Biochemist: Which surface of the target does this binder cover?

Structural biologist: A patch of helix, strand and loop on a winged helix-turn-helix domain-containing protein from Sulfolobaceae. Every structure and binding outcome here is computed, not measured.

Biochemist: The target sequence is MFPSRKKRTEFDIEHDILSACKSGIRKTALMYKANLSYELAKKYISRLLRRGFISFDGTLYYTTESGLKRLEDLEEFQKKRSEFEAICEKLRSASRDMPEEDTTKKEGHRFFGRTMEKKGRHT

The starting nanobody, numbered sequentially, is QVQLQESGGGLVEAGGSLRLSCLGSGLIDDILSMGWFRQAPGKEREFVASIGQDGGATNYADSVKGRFTISRDNAKNTVYLQMSSLKPEDTAVYYCAGLIGDDPYVWGQGTQVTVSS

Folding the sequences together gives this model.
Amino acid sequence: MFPSRKKRTEFDIEHDILSACKSGIRKTALMYKANLSYELAKKYISRLLRRGFISFDGTLYYTTESGLKRLEDLEEFQKKRSEFEAICEKLRSASRDMPEEDTTKKEGHRFFGRTMEKKGRHT
Amino acid sequence: QVQLQESGGGLVEAGGSLRLSCLGSGLIDDILSMGWFRQAPGKEREFVASIGQDGGATNYADSVKGRFTISRDNAKNTVYLQMSSLKPEDTAVYYCAGLIGDDPYVWGQGTQVTVSS
Repeated sequence: MFPSRKKRTEFDIEHDILSACKSGIRKTALMYKANLSYELAKKYISRLLRRGFISFDGTLYYTTESGLKRLEDLEEFQKKRSEFEAICEKLRSASRDMPEEDTTKKEGHRFFGRTMEKKGRHT
Repeated sequence: QVQLQESGGGLVEAGGSLRLSCLGSGLIDDILSMGWFRQAPGKEREFVASIGQDGGATNYADSVKGRFTISRDNAKNTVYLQMSSLKPEDTAVYYCAGLIGDDPYVWGQGTQVTVSS
């Protein structure tokens, strides 16, 4: 599989909301800081409220003590995901990149654009 | 529609305890969070405690942490505020509140708590 990295997962959205609410935040500022459309805000703010990970004091949204614990778990998840992705990229680069030399490409783009690039010796 | 009814207020000596109850009726499944607010004479209404509908996770104002406990009995559609080590500055009208969708809160009519020294 080859998931797009352009979109956040549900856990990433939760992470961004919980992080933004640590010191208290108004709804409109929360939506901008956590990059929430109206539909994402409606879905995830209500979910986090129902689970008690954020609270609303009449003016500001705050990450609760249980929300801070959830945030730690989400950050650990993101860290492990990044470690896994780095290993995958290391394995993919080794199998795509040539054993000989690589100076045939000067910069920016992978070689082999062809290959590699292009990539690679692809075939 | 949601209706909230508080009970359990009264007069109590400093250091004493009270348990407030908030009974919800109507479309209570639409509530995202339940909480307690209080308003002392001449002051603005302030947050006291809240509890999430699904997970039971709680939050407290610093002024009541360690002394007040919010809990929920889903079978009875009731949210409780157990107040201990009461101080005269806890004297206020206590309001149950339910958060539905976006703002604003649905409010109960309030119950008076008076803590004498």

The best design so far serves as our template. In the nanobody, Ile31's backbone hydrogen-bonds to target Arg50, and Asp102 salt-bridges target Lys27. What's the likely effect of I31L/D102G?

Structural biologist: Likely a loss in predicted binding. No reliable pose emerges. Losing the charge pair may matter, but the mutations aren't separated.

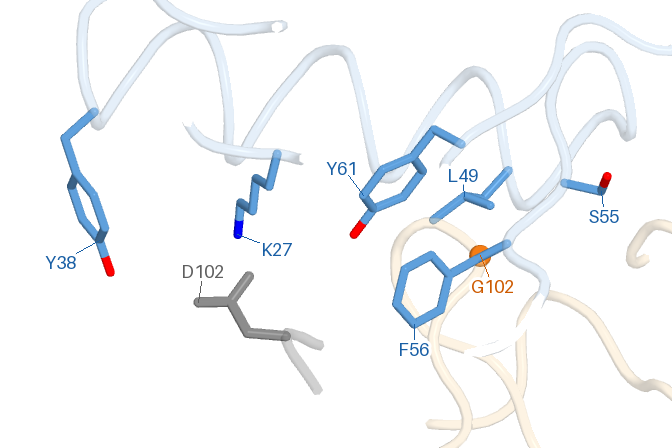
D102G overlaid on the template's pose near target Lys27 and Tyr38, with the old side chain gray, the new orange and target residues blue. Dashes in these pictures mark polar contacts in a single prediction; the text follows the consensus of the predictions, so the two can differ.

Biochemist: Ala57 in CDR2 rests against target Gly52. Would you expect A57S to loosen the hold?

Structural biologist: Yes, the predicted hold loosens. The placement becomes uncertain, and the contacts don't explain why a hydroxyl does that.

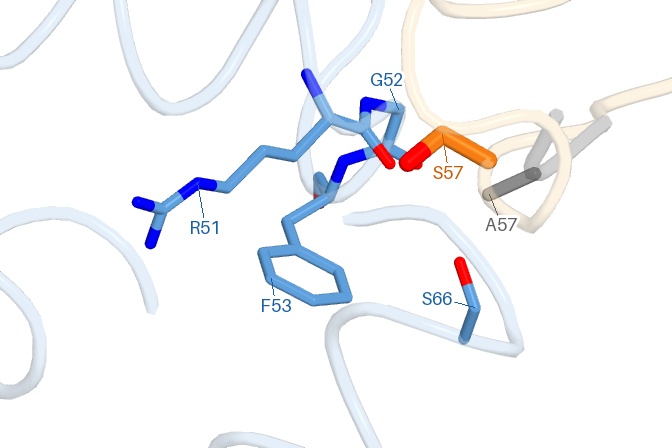
A57S overlaid on the template's pose near target Gly52 and Ser66.

Biochemist: Asp54 meets target Arg50 through packing, a backbone hydrogen bond and a salt bridge. Is binding increased, decreased or unchanged by D54S?

Structural biologist: Decreased, in the prediction, with no dependable pose. Serine is shorter and neutral, so it probably complements the arginine less well.

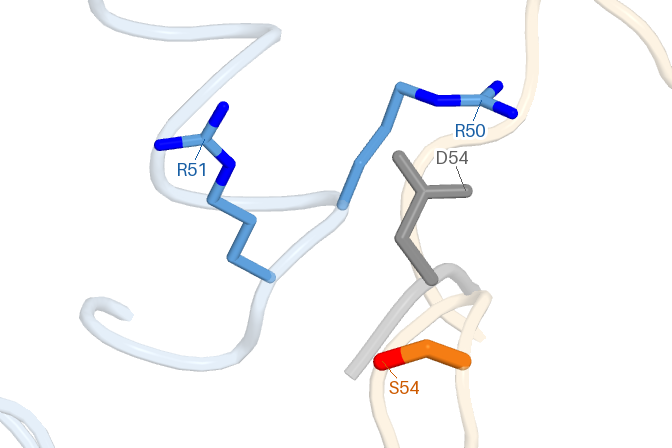
D54S overlaid on the template's pose beside target Arg50 and Arg51.

Biochemist: Asp29's backbone bonds to target Arg50, while Ser50 and Gly55 graze target Ser55 and Arg50, respectively. Tyr105 packs on target Phe56 and hydrogen-bonds to its backbone. What's the net effect of D29N/S50R/G55A/Y105I?

Structural biologist: A predicted net loss, without a trustworthy pose. Removing an aromatic ring or introducing a bulky arginine could each contribute.

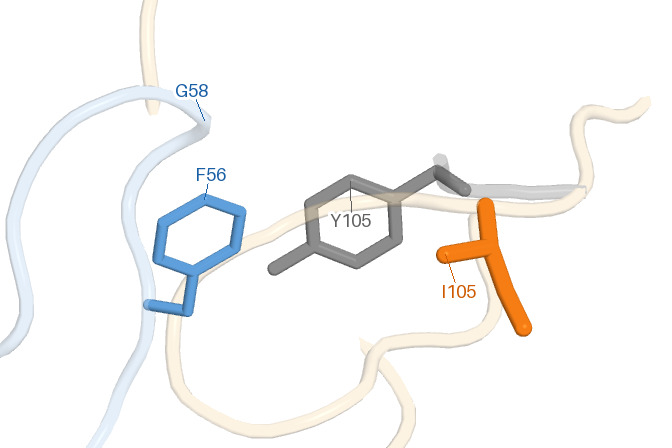
Y105I overlaid on the template's pose near target Phe56 and Gly58.

Biochemist: What's the likely effect of D102H/Y105N, replacing the CDR3 partners of target Lys27 and Phe56?

Structural biologist: The mutant is predicted to bind more weakly. The arrangement is unresolved, perhaps because an acid and a large packing surface disappear together.

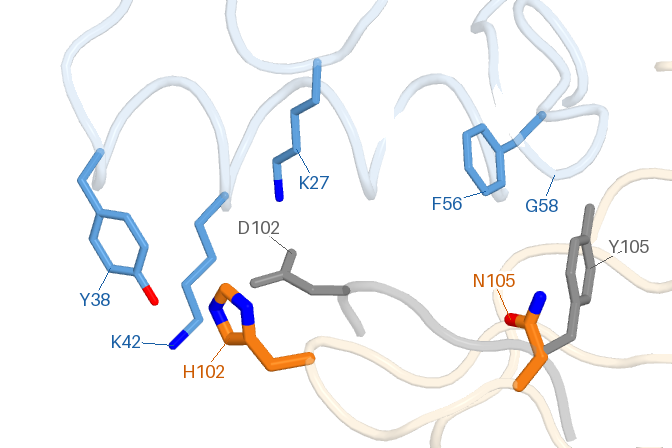
D102H/Y105N overlaid on the template's pose near target Lys27 and Phe56.

Biochemist: Leu32 in CDR1 packs against target Ser46, Leu49 and Arg50, and Asp102 pairs with target Lys27. Would L32Y/D102E loosen the hold?

Structural biologist: Yes, it's expected to, and no clear pose remains. Glutamate keeps the charge, so its extra length or tyrosine's bulk against the helix may be responsible.

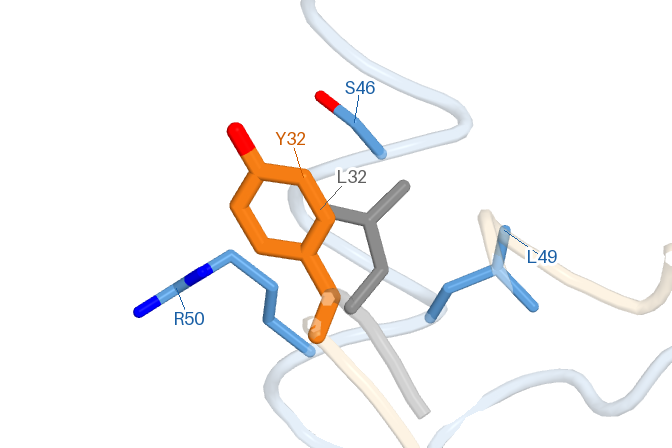
L32Y overlaid on the template's pose against target Ser46, Leu49 and Arg50.

Biochemist: Gly101 in CDR3 has no steady target contact. How would you classify binding with G101E?

Structural biologist: Increased, by prediction, making this the template. Glu101 packs against target Lys42, although Asp29 loses its bond to target Arg50. The longer side chain plausibly reaches unused surface, and its charge suits a lysine, though no salt bridge appears.

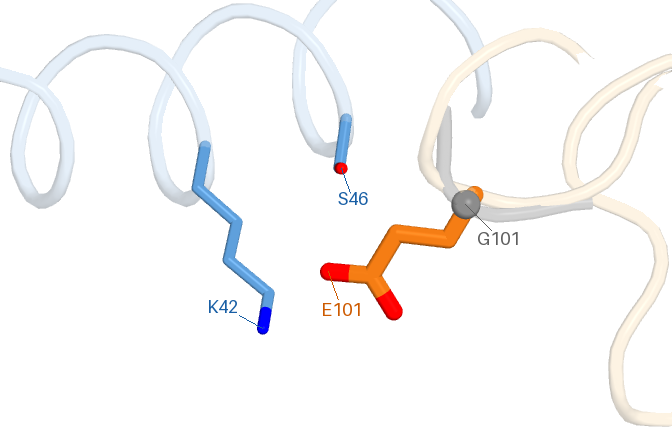
G101E beside target Lys42 and Ser46.

Biochemist: Gln53 and Asp54 both pack on target Arg50 and bond to its backbone, and Asp54 adds a salt bridge. What's the net effect of Q53A/D54E?

Structural biologist: Essentially no net effect is predicted, so the template stays. Both backbone bonds survive. Ala53 gives up packing, while Glu54 packs on both target Arg50 and Arg51 and moves its salt bridge to Arg51. These changes may offset each other.

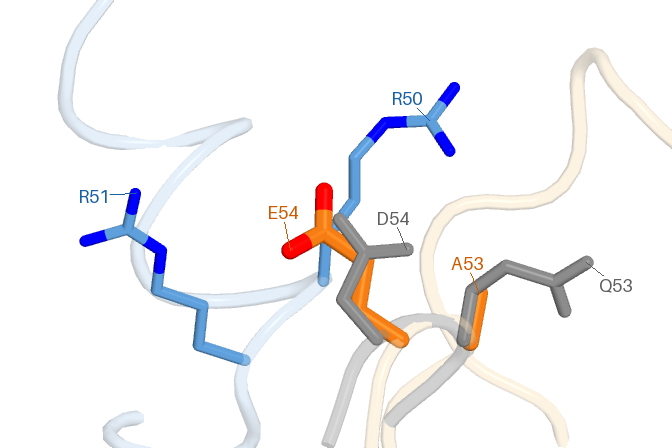
Q53A/D54E beside target Arg50 and Arg51.

Biochemist: Leu32 still lies against the target helix, while Asp102 now only brushes target Lys27 and Tyr38. What's the likely effect of L32F/D102N?

Structural biologist: A large loss is expected, with no convincing pose. Another ring at binder position 32 suggests crowding, but the lost acid could also matter.

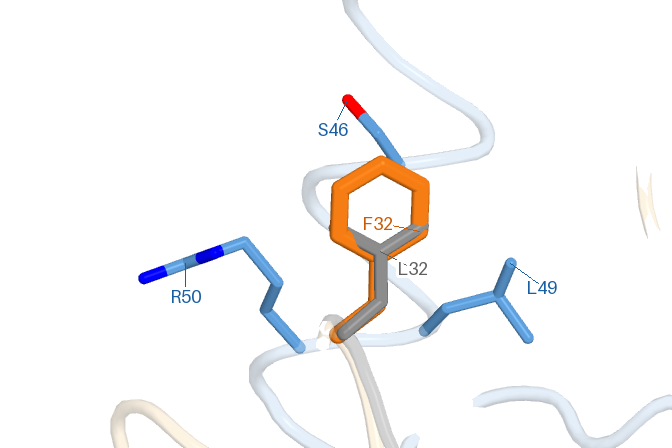
L32F near target Ser46, Leu49 and Arg50.

Biochemist: The binder's Gly52 grazes the target around Arg50, Asp54 salt-bridges that arginine, and Ala57 rests on the target's own Gly52. Would G52A/D54E/A57S loosen the hold?

Structural biologist: No, the modelled hold tightens, and this becomes the template. Ala52 remains peripheral. Glu54 packs on target Arg50 and Arg51, keeping the backbone bond without a salt bridge. Ser57 hydrogen-bonds to target Ser66 and the backbone of target Gly52. Elsewhere, Asp29 regains its bond, Phe37 and Glu101 add packing, and Asn59 leaves target Thr64. A57S alone was unfavorable, so its effect apparently depends on context.

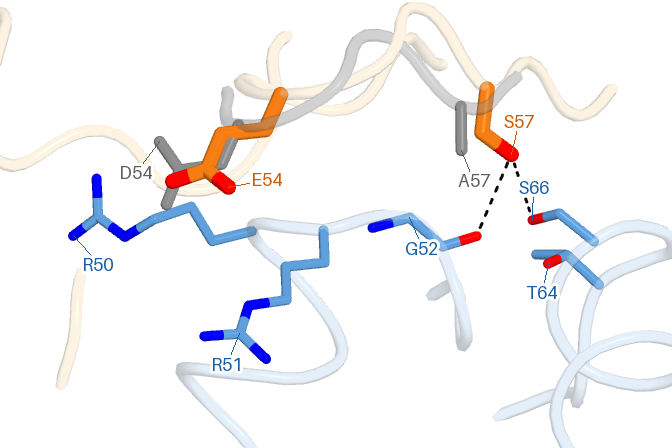
D54E and A57S near target Arg50, Arg51, Gly52 and Ser66.

Biochemist: Leu32 covers the target helix and Tyr105 covers target Phe56. Ser50 grazes target Ser55, to which Asn59 hydrogen-bonds. How would you classify binding with L32P/S50T/N59S/Y105G?

Structural biologist: Sharply decreased in the prediction, with the placement undetermined. Proline could distort CDR1 and glycine removes a packing ring, but neither is tested alone.

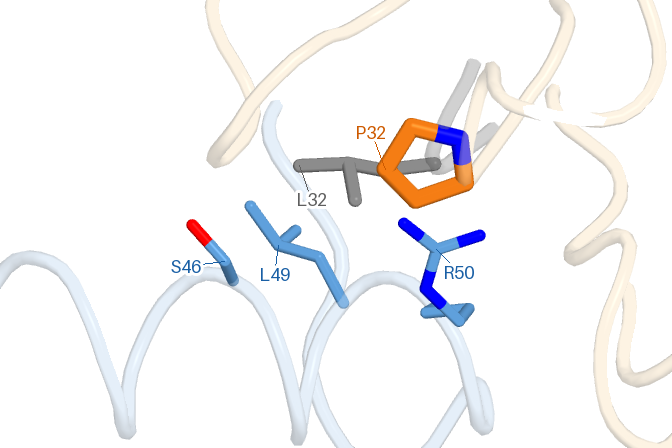
L32P overlaid on the template's pose against target Ser46, Leu49 and Arg50.

Biochemist: Asp30 skims target Arg50, and Leu99 packs between target Leu49 and Phe56. What's the net effect of D30N/L99E?

Structural biologist: A large predicted net loss, and no credible pose. Placing a charge against two hydrophobic side chains is the likelier cause.

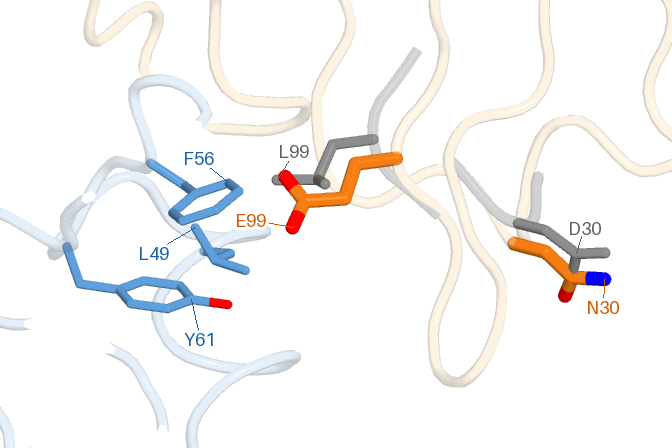
The D30N/L99E mutant near target Leu49, Phe56 and Tyr61.

Biochemist: What's the likely effect of D30S/Y105F, changing that light Arg50 contact and the tyrosine bonded to target Phe56?

Structural biologist: A gain is predicted, and both mutations enter the template. Ser30 stays marginal. Phe105 loses the hydrogen bond but packs on target Phe56 and Gly58, while Ser57 loses its bond to target Ser66. The ring seems more important than its hydroxyl.

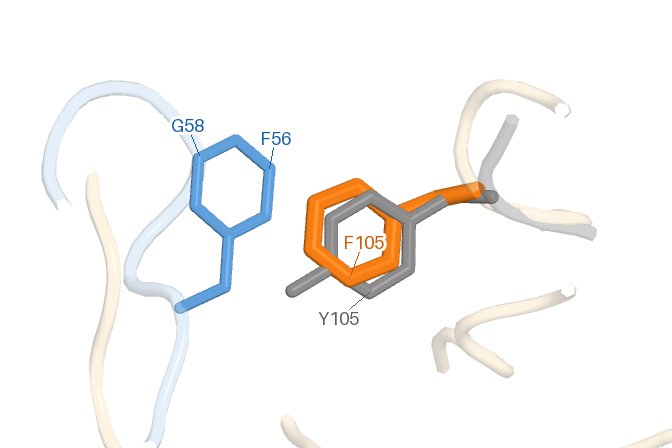
Y105F against target Phe56 and Gly58.

Biochemist: Ser50 grazes target Ser55, Glu54 spans target Arg50 and Arg51, and Leu99 meets target Leu49 and Phe56. Would S50P/E54D/L99G loosen the hold?

Structural biologist: Yes, greatly, the prediction says, and no firm pose is found. Aspartate served earlier templates, so I suspect the missing leucine or the proline more.

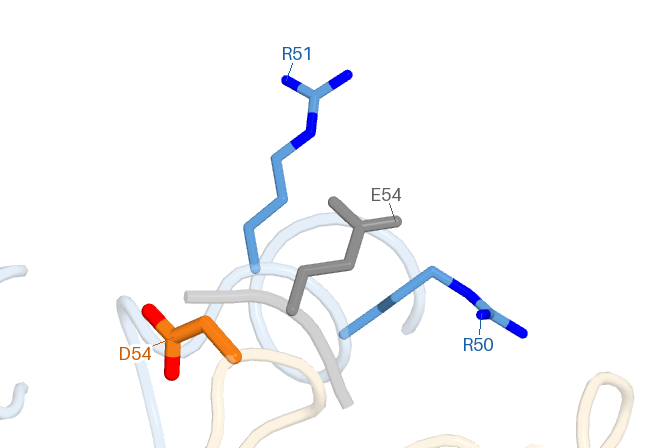
E54D overlaid on the template's pose beside target Arg50 and Arg51.

Biochemist: Ser30 skims target Arg50, Leu32 covers the helix, Ser57 bonds to target Gly52, and Asp102 bonds to target Lys27 and Tyr38. How would you classify binding with S30Y/L32D/S57E/D102S?

Structural biologist: Predicted binding is greatly decreased, with no settled pose. A carboxylate beside target Leu49 may be costly, though any of these mutations could contribute.

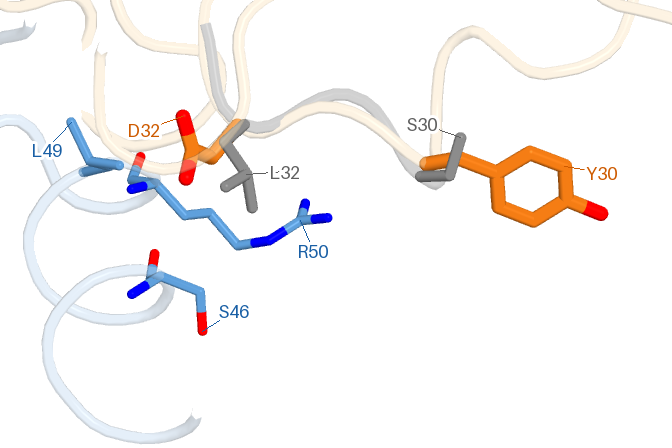
S30Y and L32D overlaid on the template's pose near target Ser46, Leu49 and Arg50.

Biochemist: Gln53 packs on target Arg50, while Pro104 has no steady contact. What's the net effect of Q53A/P104D?

Structural biologist: A computed net gain, so it's carried forward. Ala53 only brushes the arginine and Asp104 makes no lasting contact. Yet Asp102 gains packing on target Ile45 and a backbone hydrogen bond to target Tyr61, while Ile31 loses its Arg50 bond and Glu101 its Lys42 packing. Removing proline may let CDR3 settle differently.

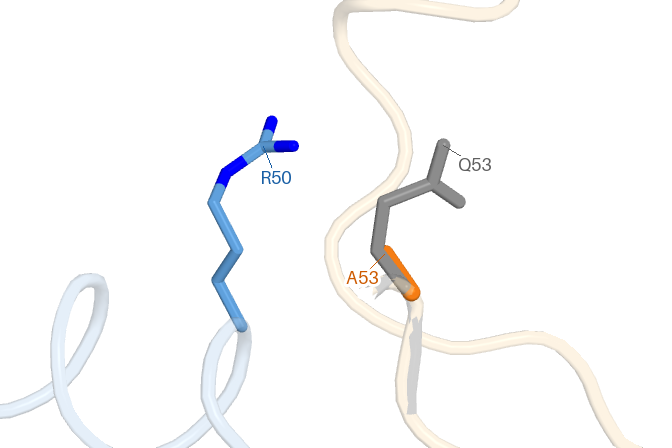
Q53A beside target Arg50.

Biochemist: Leu32 covers the helix, and Ser57 and Asn59 hydrogen-bond to target Gly52 and Ser55, respectively. Asp102 contacts target Lys27, Ile45 and Tyr61. What's the likely effect of L32T/S57D/N59T/D102T?

Structural biologist: A gain in predicted binding, and the template takes them all. Thr32 keeps leucine's contacts. Asp57 packs on target Gly52 but now bonds to target Ser66, and Thr59 only packs on target Ser55. Thr102 trades the Lys27 salt bridge for a hydrogen bond, retains its other contacts and adds target Ser46. Glu101 returns to target Lys42. Compact threonines may fit the helix well, but no single mutation can take credit.

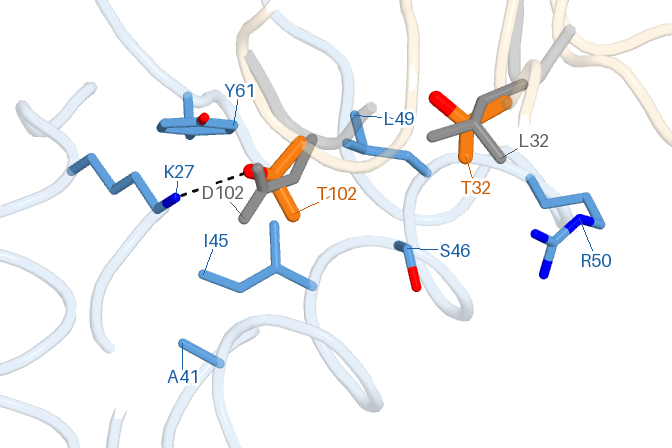
L32T and D102T near target Lys27, Ile45, Ser46, Leu49, Arg50 and Tyr61.

Biochemist: Leu99 packs on target Leu49 and Phe56. Asp103 packs on target Lys27 and Phe56, salt-bridging the lysine. Would L99W/D103N loosen the hold?

Structural biologist: Yes, the predicted hold loosens greatly. Trp99 keeps only target Phe56, and Asn103 only a hydrogen bond to target Lys27. Glu101 gains a backbone bond to target Ser46 but leaves Lys42, and Thr102 loses its helix packing. The larger ring may displace CDR3 just as its charge pairing disappears.

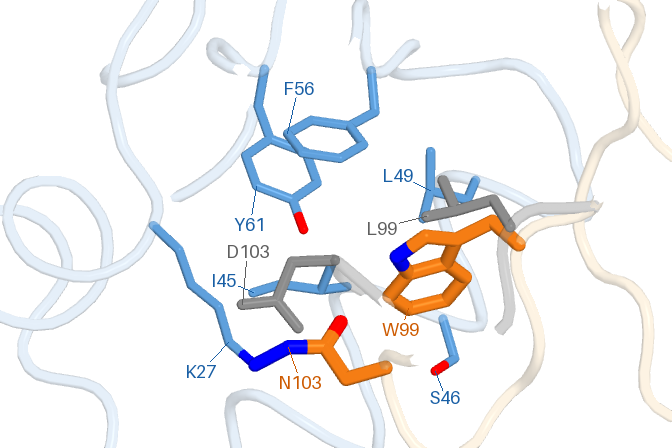
L99W/D103N, with the template overlaid on the new pose, near target Lys27, Leu49 and Phe56.

Biochemist: Which design comes out best overall?

Structural biologist: The template completed by L32T/S57D/N59T/D102T. It has a confidently modelled interface and is predicted to bind far better than the starting nanobody.

Its sequence is QVQLQESGGGLVEAGGSLRLSCLGSGLIDSITSMGWFRQAPGKEREFVASIAAEGGDTTYADSVKGRFTISRDNAKNTVYLQMSSLKPEDTAVYYCAGLIETDDFVWGQGTQVTVSS

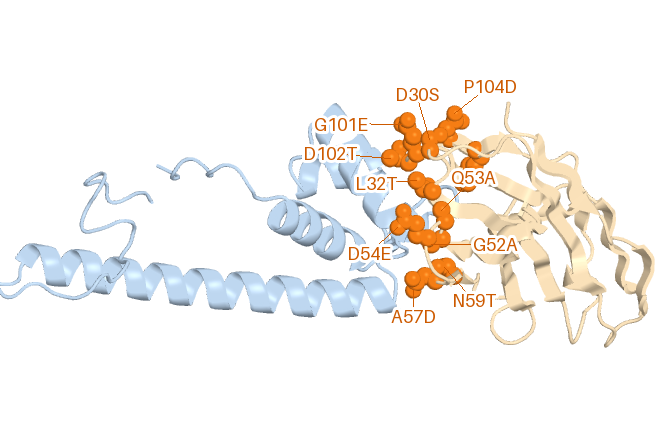
The final complex, with the target pale blue, the binder pale orange and side chains differing from the start as orange spheres.

Biochemist: What does this target want from a binder?

Structural biologist: The predictions favor hydrophobic packing flanked by polar contacts. Binder Leu99 covers target Leu49 and Phe56, with an aromatic residue at 105 alongside. Acids at binder positions 54, 101 and 103 face target Arg50/Arg51, Lys42 and Lys27, respectively, and the backbones at 29 and 54 bond to Arg50. Threonines at 32 and 102 fit the target helix, binder Asp57 bonds to target Ser66, and framework Phe37 and Phe47 cover target Asp57.

They disfavor serine at binder position 54. Also avoid rings or charge at 32, charge or large size changes at 99, and losing the ring at 105, remembering that those lessons come from combined mutations.